Designing a minibinder against endoribonuclease YbeY

The target is YbeY from cyanobacteria (Cyanophyceae), an endoribonuclease of a family involved in ribosomal RNA maturation. Its site combines an exposed strand edge, a neighboring helix with aromatic and basic side chains, and loops rich in acidic residues.

Target sequence: MVTKITTEIHIENNYYLSSKNNNNAIDLAGIDTIPLSEWFDTWLNALDDSLPQANGYELSLRFTSDREIATFNNQYRQKNQPTDVLAFAALESEVVSPLELTEFLYLGDIVISLDTAYRQAKEQHHSPVTEIAWLASHGLLHLLGWDHPDDYSLKKMWQKQAILLKLVEITD

Starting binder, 63 residues: MQGPSSLKYLLRRARRYVAFLKREREERGEEEEVEVMVEIRQPIYDSRDRNPYLFPIKVQYRI

Co-folded model of the target and the binder:
Amino acid sequence: MVTKITTEIHIENNYYLSSKNNNNAIDLAGIDTIPLSEWFDTWLNALDDSLPQANGYELSLRFTSDREIATFNNQYRQKNQPTDVLAFAALESEVVSPLELTEFLYLGDIVISLDTAYRQAKEQHHSPVTEIAWLASHGLLHLLGWDHPDDYSLKKMWQKQAILLKLVEITD
Amino acid sequence: MQGPSSLKYLLRRARRYVAFLKREREERGEEEEVEVMVEIRQPIYDSRDRNPYLFPIKVQYRI
Repeated sequence: MVTKITTEIHIENNYYLSSKNNNNAIDLAGIDTIPLSEWFDTWLNALDDSLPQANGYELSLRFTSDREIATFNNQYRQKNQPTDVLAFAALESEVVSPLELTEFLYLGDIVISLDTAYRQAKEQHHSPVTEIAWLASHGLLHLLGWDHPDDYSLKKMWQKQAILLKLVEITD
Repeated sequence: MQGPSSLKYLLRRARRYVAFLKREREERGEEEEVEVMVEIRQPIYDSRDRNPYLFPIKVQYRI
């Protein structure tokens, strides 16, 4: 049997602390029940051929508001506006210490605005859970170095995301 | 507001790399202090932009 890869997934929901308006349309209790750690574990095992060799893999996901994600977008990307997801990739650093290769490899951070996710789910006619899965898988592929500079590469990335969602039984 | 954990992680990796360089210089008998510049360009993606934004992290050390 092939050894299953080891993952450490950190999930934080900062929505209620970052939002001033207490948007009751967002089901924060329902968000807390989403098995995101199991999703990322499943996805990373399915994407093993895209992973550099390491003893284990770690990433962080933060749920937040349009207000907070806009401040990140402005601070780090010079765009003073909200967005749906930001992925802060850590794998593509050219500076690697040999002493660091014996521990967990940190893939990076994914930040998702629940405000934008709920709006996009409505616009796309699928559940907020489906939209969150779509954004989380998109962020994960970016942390692993996937990119979409043209329409062809974007379609390939979306095709991979559809496969990932099917693995965690998201069909709508 | 607390920033992304990956920035702290990348800074820690840079510091460990500098420590490695310092040890290598000491083993070679290098006596003069030198300045080392470590630059990391962190890719930051959203769902719509065609290319990532490369956020520069530059740190200078004396070793």

All structures here are computed, so every effect on binding is a prediction rather than a measurement.

At the start, the binder's first strand pairs with target A87 and A89, while its first helix lies against target A90 and Y106. Each candidate makes replacements in the best design so far. Residues belong to the binder unless marked as the target's.

The first candidate, N51Y, scores about level with the starting design. This loop asparagine only grazes target D147 and P149. Tyrosine rests against that proline, but hydrogen bonds from Y45 to target E92 and from D46 to target T83 disappear. Gain and loss may cancel, and the starting design stays.

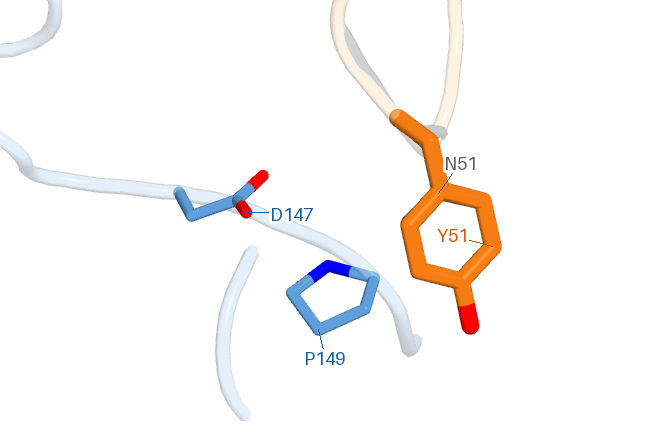
N51Y near target D147 and P149, with the old side chain in gray, the new one in orange and target residues in blue. Only one of the repeated predictions is pictured each time, with dashes for its possible hydrogen bonds; the text counts only contacts that most of the models share.

I40A, in the first strand, scores below the starting design. Isoleucine and alanine both make only marginal contact around target S93, but Q42 loses its hydrogen bond to the backbone of target A89. The larger side chain may help hold the strand in position.

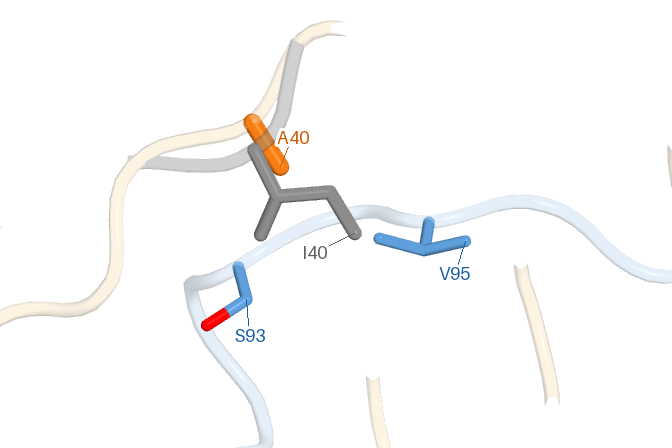
I40A beside target S93 and V95.

Together, L10R and Q42E score far below the start. Helix residue L10 lies against target A90, and strand residue Q42 meets target F88 and the A89 backbone. The candidate cannot be placed reliably on the target. Charges may be poorly tolerated on this nonpolar patch, though neither replacement is isolated.

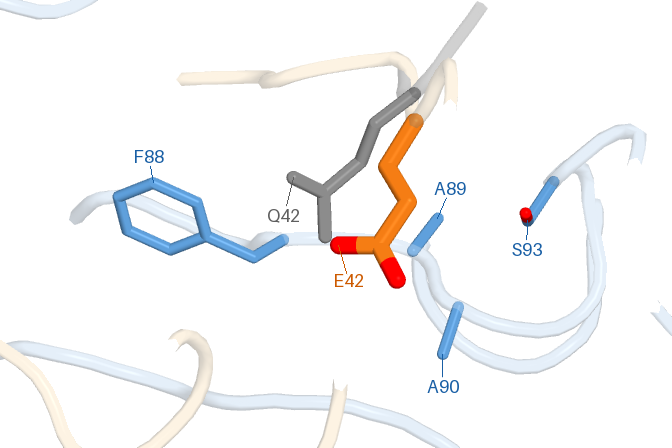
Q42E with target F88, A89, A90 and S93.

The pair L10K and Y53Q also scores far below the start, with no dependable model of the complex. It removes the leucine at target A90 and a second-strand tyrosine that covers target Y76, R77 and Q78 and hydrogen-bonds to that glutamine. Losing either piece of packing could be responsible.

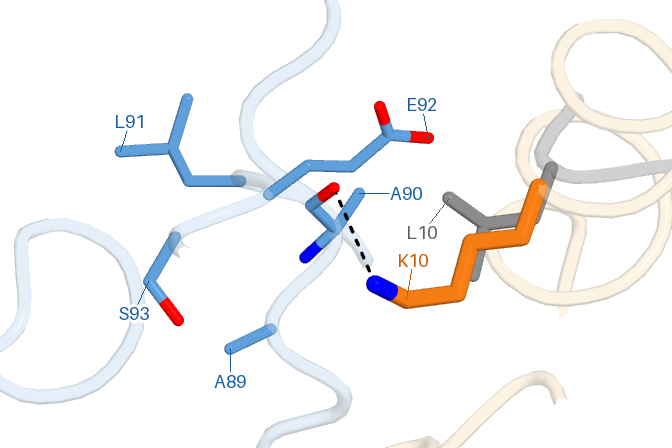
L10K alongside target residues A89 through S93.

P43Q alone scores far below the starting design. In the first strand, P43 makes a backbone hydrogen bond with target A89 and fits against target A89 and E92. With glutamine, the binder's placement becomes uncertain. Proline restricts its own backbone, which may prepare the strand for pairing.

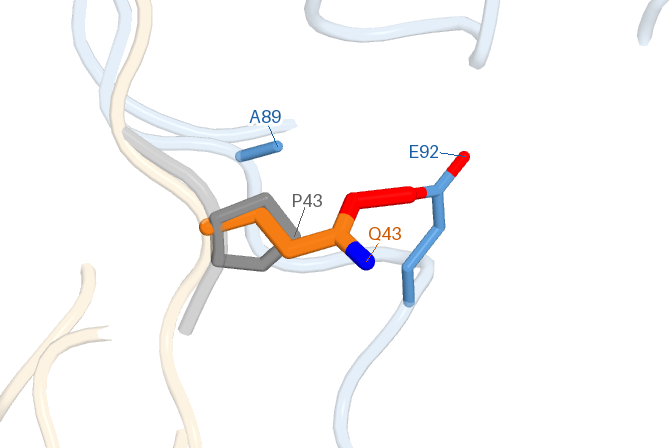
P43Q next to target A89 and E92.

With Y45L and F55L, the design scores below the start. In the first strand, L45 keeps the backbone bond to target A87 and contact with target H142, but lacks tyrosine's packing against target A87 and D147 and its hydrogen bond to target E92. In the second strand, L55 still touches target Y76. The contacts suggest that position 45 bears the cost, without proving it.

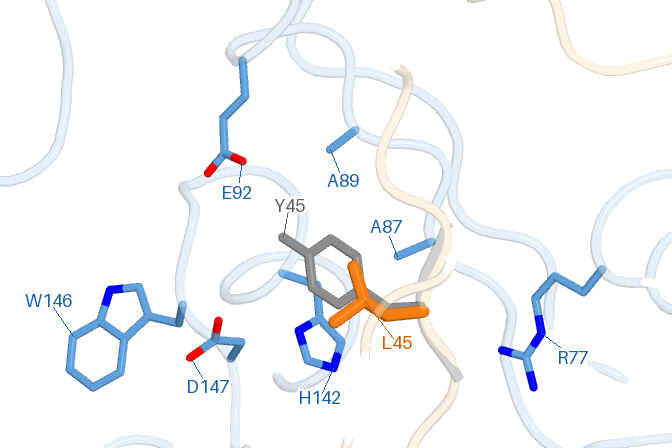
Y45L among target A87, E92, H142 and D147.

P4M with A14R scores above the starting design. In the N-terminal loop, methionine retains proline's contacts with target Y76, F88 and D109 and also reaches target F72, as suits a flexible nonpolar chain among aromatic rings. In the helix, alanine hardly reaches target V95, whereas arginine forms a salt bridge with target E92 and lies against target V96. Nearby contacts shift too, with Q2 and S5 losing backbone hydrogen bonds. Either replacement could supply the gain, and both are carried forward.

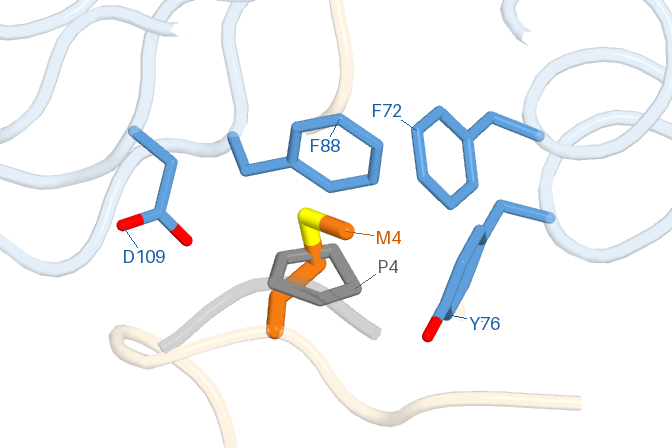
P4M with target F72, Y76, F88 and D109.

Combining I44L and D49E gives a candidate that scores far below this new best design. Strand residue I44 nestles among target Y76, R77 and F88, while loop residue D49 forms salt bridges with target R77 and K79. Both replacements preserve chemical class, yet no reliable complex emerges. Branching at 44 or reach at 49 may therefore matter.

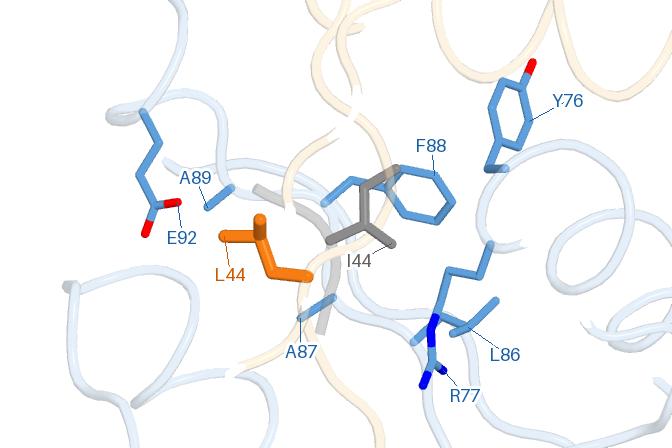
I44L amid target Y76, R77, F88 and their neighbors.

S6A with R13K scores far below the best design so far. At the start of the helix, alanine keeps the backbone bond to target D109 but loses the one made by serine's hydroxyl. Further along, R13 now hydrogen-bonds to target S97 and leans on target L99, and lysine trades these contacts for a salt bridge with target E92. R14 also leaves target V96, and R16 loses its bridge to target E100, suggesting a wider disturbance along that target loop.

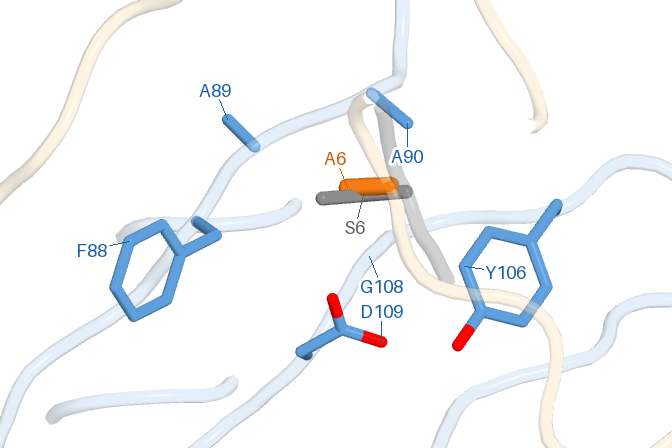
S6A near target F88, Y106, G108 and D109.

Y17F and P43Q together score below the best design so far. In the helix, phenylalanine settles against target V96, which tyrosine only brushes. Q43 keeps the backbone bond to target A89 but loses proline's packing there, and R13 gives up bonds to target S97 while gaining salt bridges. Glutamine can thus support strand pairing in this background, although both candidates containing it lose ground.

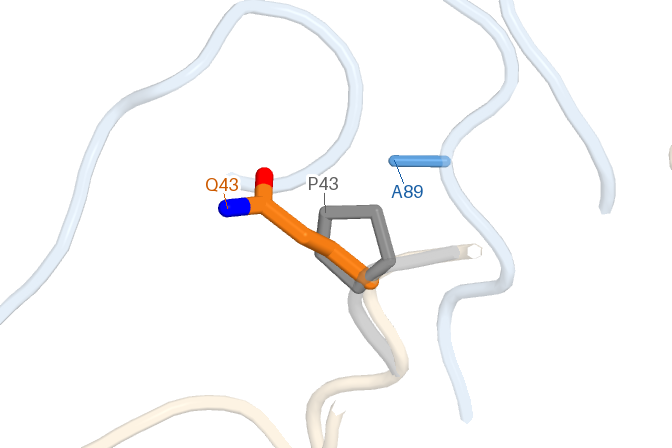
P43Q beside target A89.

On its own, R13A scores far below the best design so far. Alanine loses the hydrogen bonds to target S97 and the contact with target L99, and its helix neighbors Y9, R14 and R16 shed contacts too. Arginine's length and hydrogen-bonding tip appear to hold the target loop against the helix.

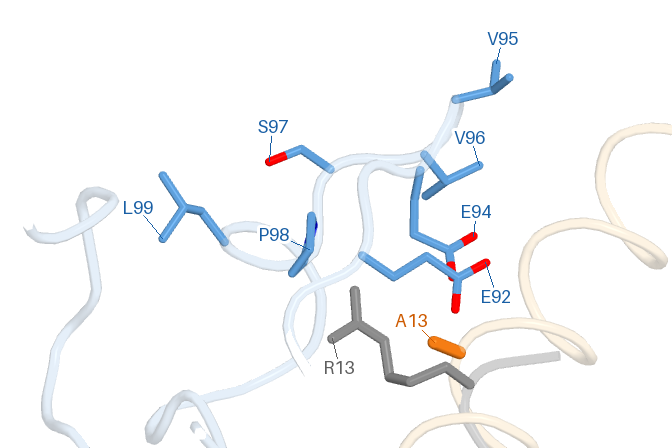
R13A facing target E92, V96, S97 and L99.

The replacement R14F scores far below the best design so far. The salt bridge with target E92 and the packing against target V96 vanish, and phenylalanine finds no lasting partner. Bulk alone seems insufficient beside this acidic loop, where arginine offers both reach and positive charge.

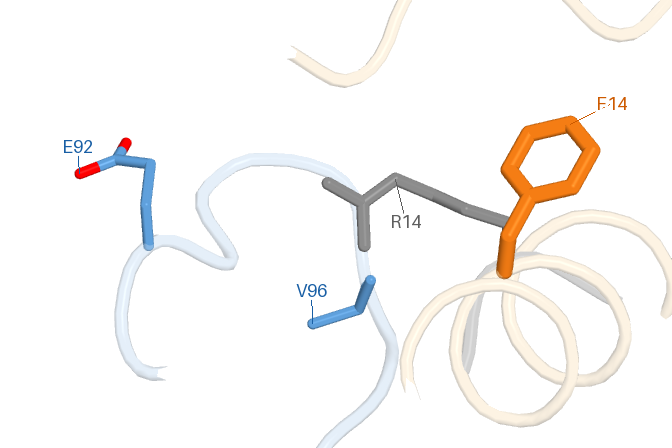
R14F with target E92 and V96.

A candidate carrying Y17K and D49N scores far below the best design so far, and its position on the target is unresolved. Y17 only skims target V96 and S97, whereas D49 pairs with target R77 and K79. Neutral asparagine cannot make those salt bridges, a plausible cause, although the new helix lysine may contribute.

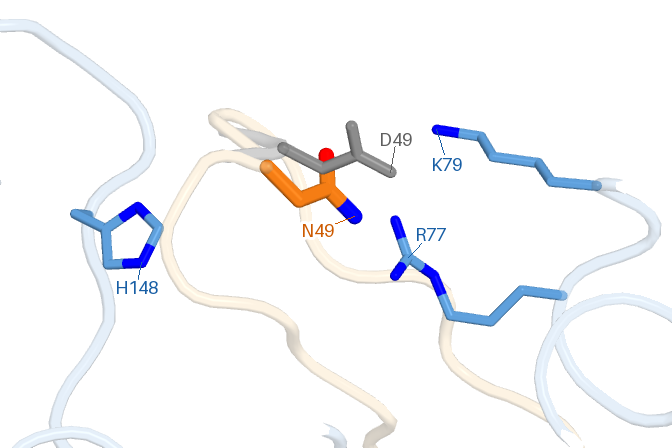
D49N near target R77, K79 and H148.

G3I scores above the best design so far and is kept. Like glycine, isoleucine at this loop position makes little contact with target Y76. The gains are next door: M1 lies against target Y76, and the backbones of Q2 and M4 hydrogen-bond to target Q75 and Y76, respectively. Elsewhere, Q42 loses contact with target F88. A branched residue is less flexible than glycine and may settle the N-terminus against the target helix.

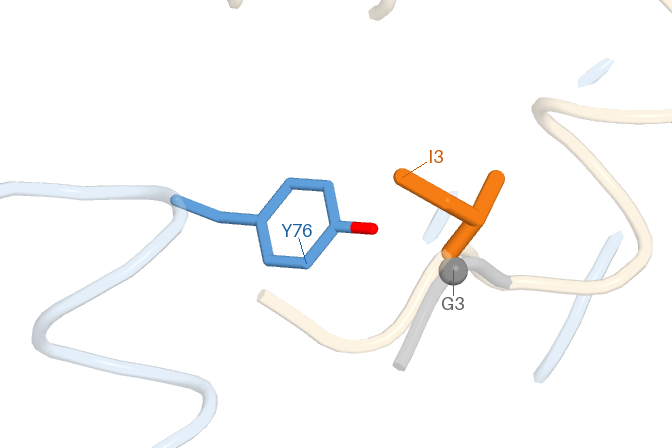
G3I beside target Y76.

Against this updated design, D49P scores far below. Proline gives up the salt bridges to target R77 and K79 for glancing contact with target H148 and L154, and R50 slips off target P149. It may also distort the loop. A need for a short acidic side chain would fit all the variants at 49, though only this one is tested alone.

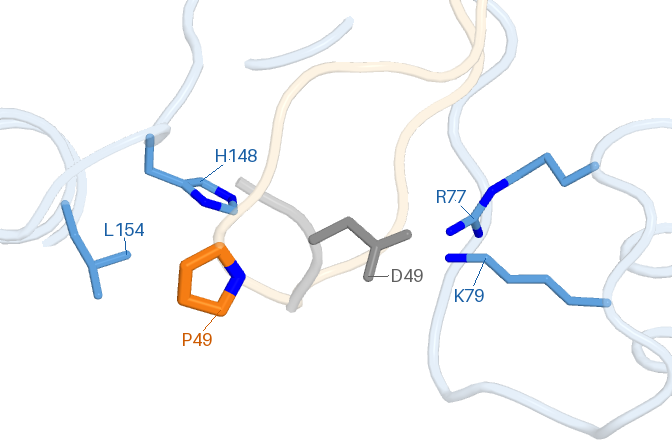
D49P with target R77, K79, H148 and L154.

S6A paired with R50K scores below the best design so far. Alanine again loses the side-chain hydrogen bond to target D109, and it exchanges contact with target Y106 for target F88. In the loop, lysine still touches target P149 but lacks arginine's salt bridge to target D151. Either lost polar contact could explain the decline.

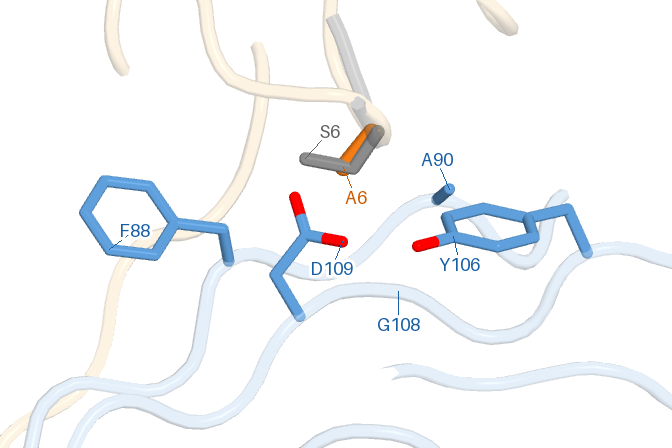
S6A among target F88, A90, Y106, G108 and D109.

The best design overall carries G3I, P4M and A14R. It scores far above the start, and its interface is predicted with confidence.

Final sequence: MQIMSSLKYLLRRRRRYVAFLKREREERGEEEEVEVMVEIRQPIYDSRDRNPYLFPIKVQYRI

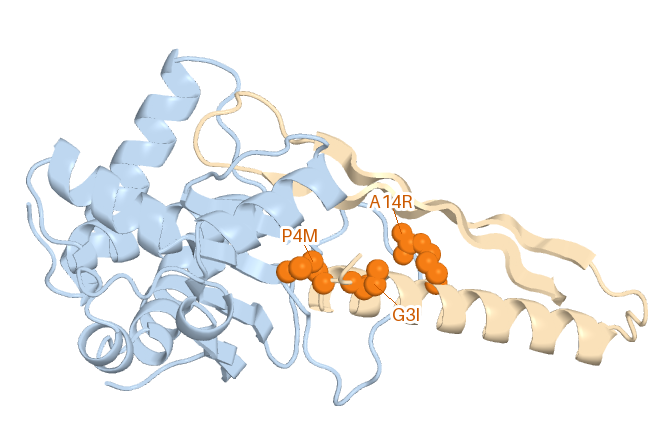
The whole final complex, with the target in pale blue, the binder in pale orange and the side chains from G3I, P4M and A14R as orange spheres.

For this target, the predictions favor a binder strand paired with target A87 and A89, with proline at 43 and a supporting isoleucine at 40. Along the helix, they favor arginines at 13 and 14 to engage the target loop from E92 to L99. Aspartate at 49 complements target R77 and K79. At the N-terminus, isoleucine is preferred to glycine at 3, next to a methionine at 4 that reaches target F72, Y76 and F88.

Evidence from paired replacements is less certain, but it supports a hydroxyl at 6 for target D109, nonpolar L10 and I44, aromatic residues at 45, 53 and 55, and arginine at 50 for target D151. The predictions argue against adding charge beside target F88 and A90, removing the arginines at 13 and 14, or assuming that a chemically similar side chain will fit a closely matched position.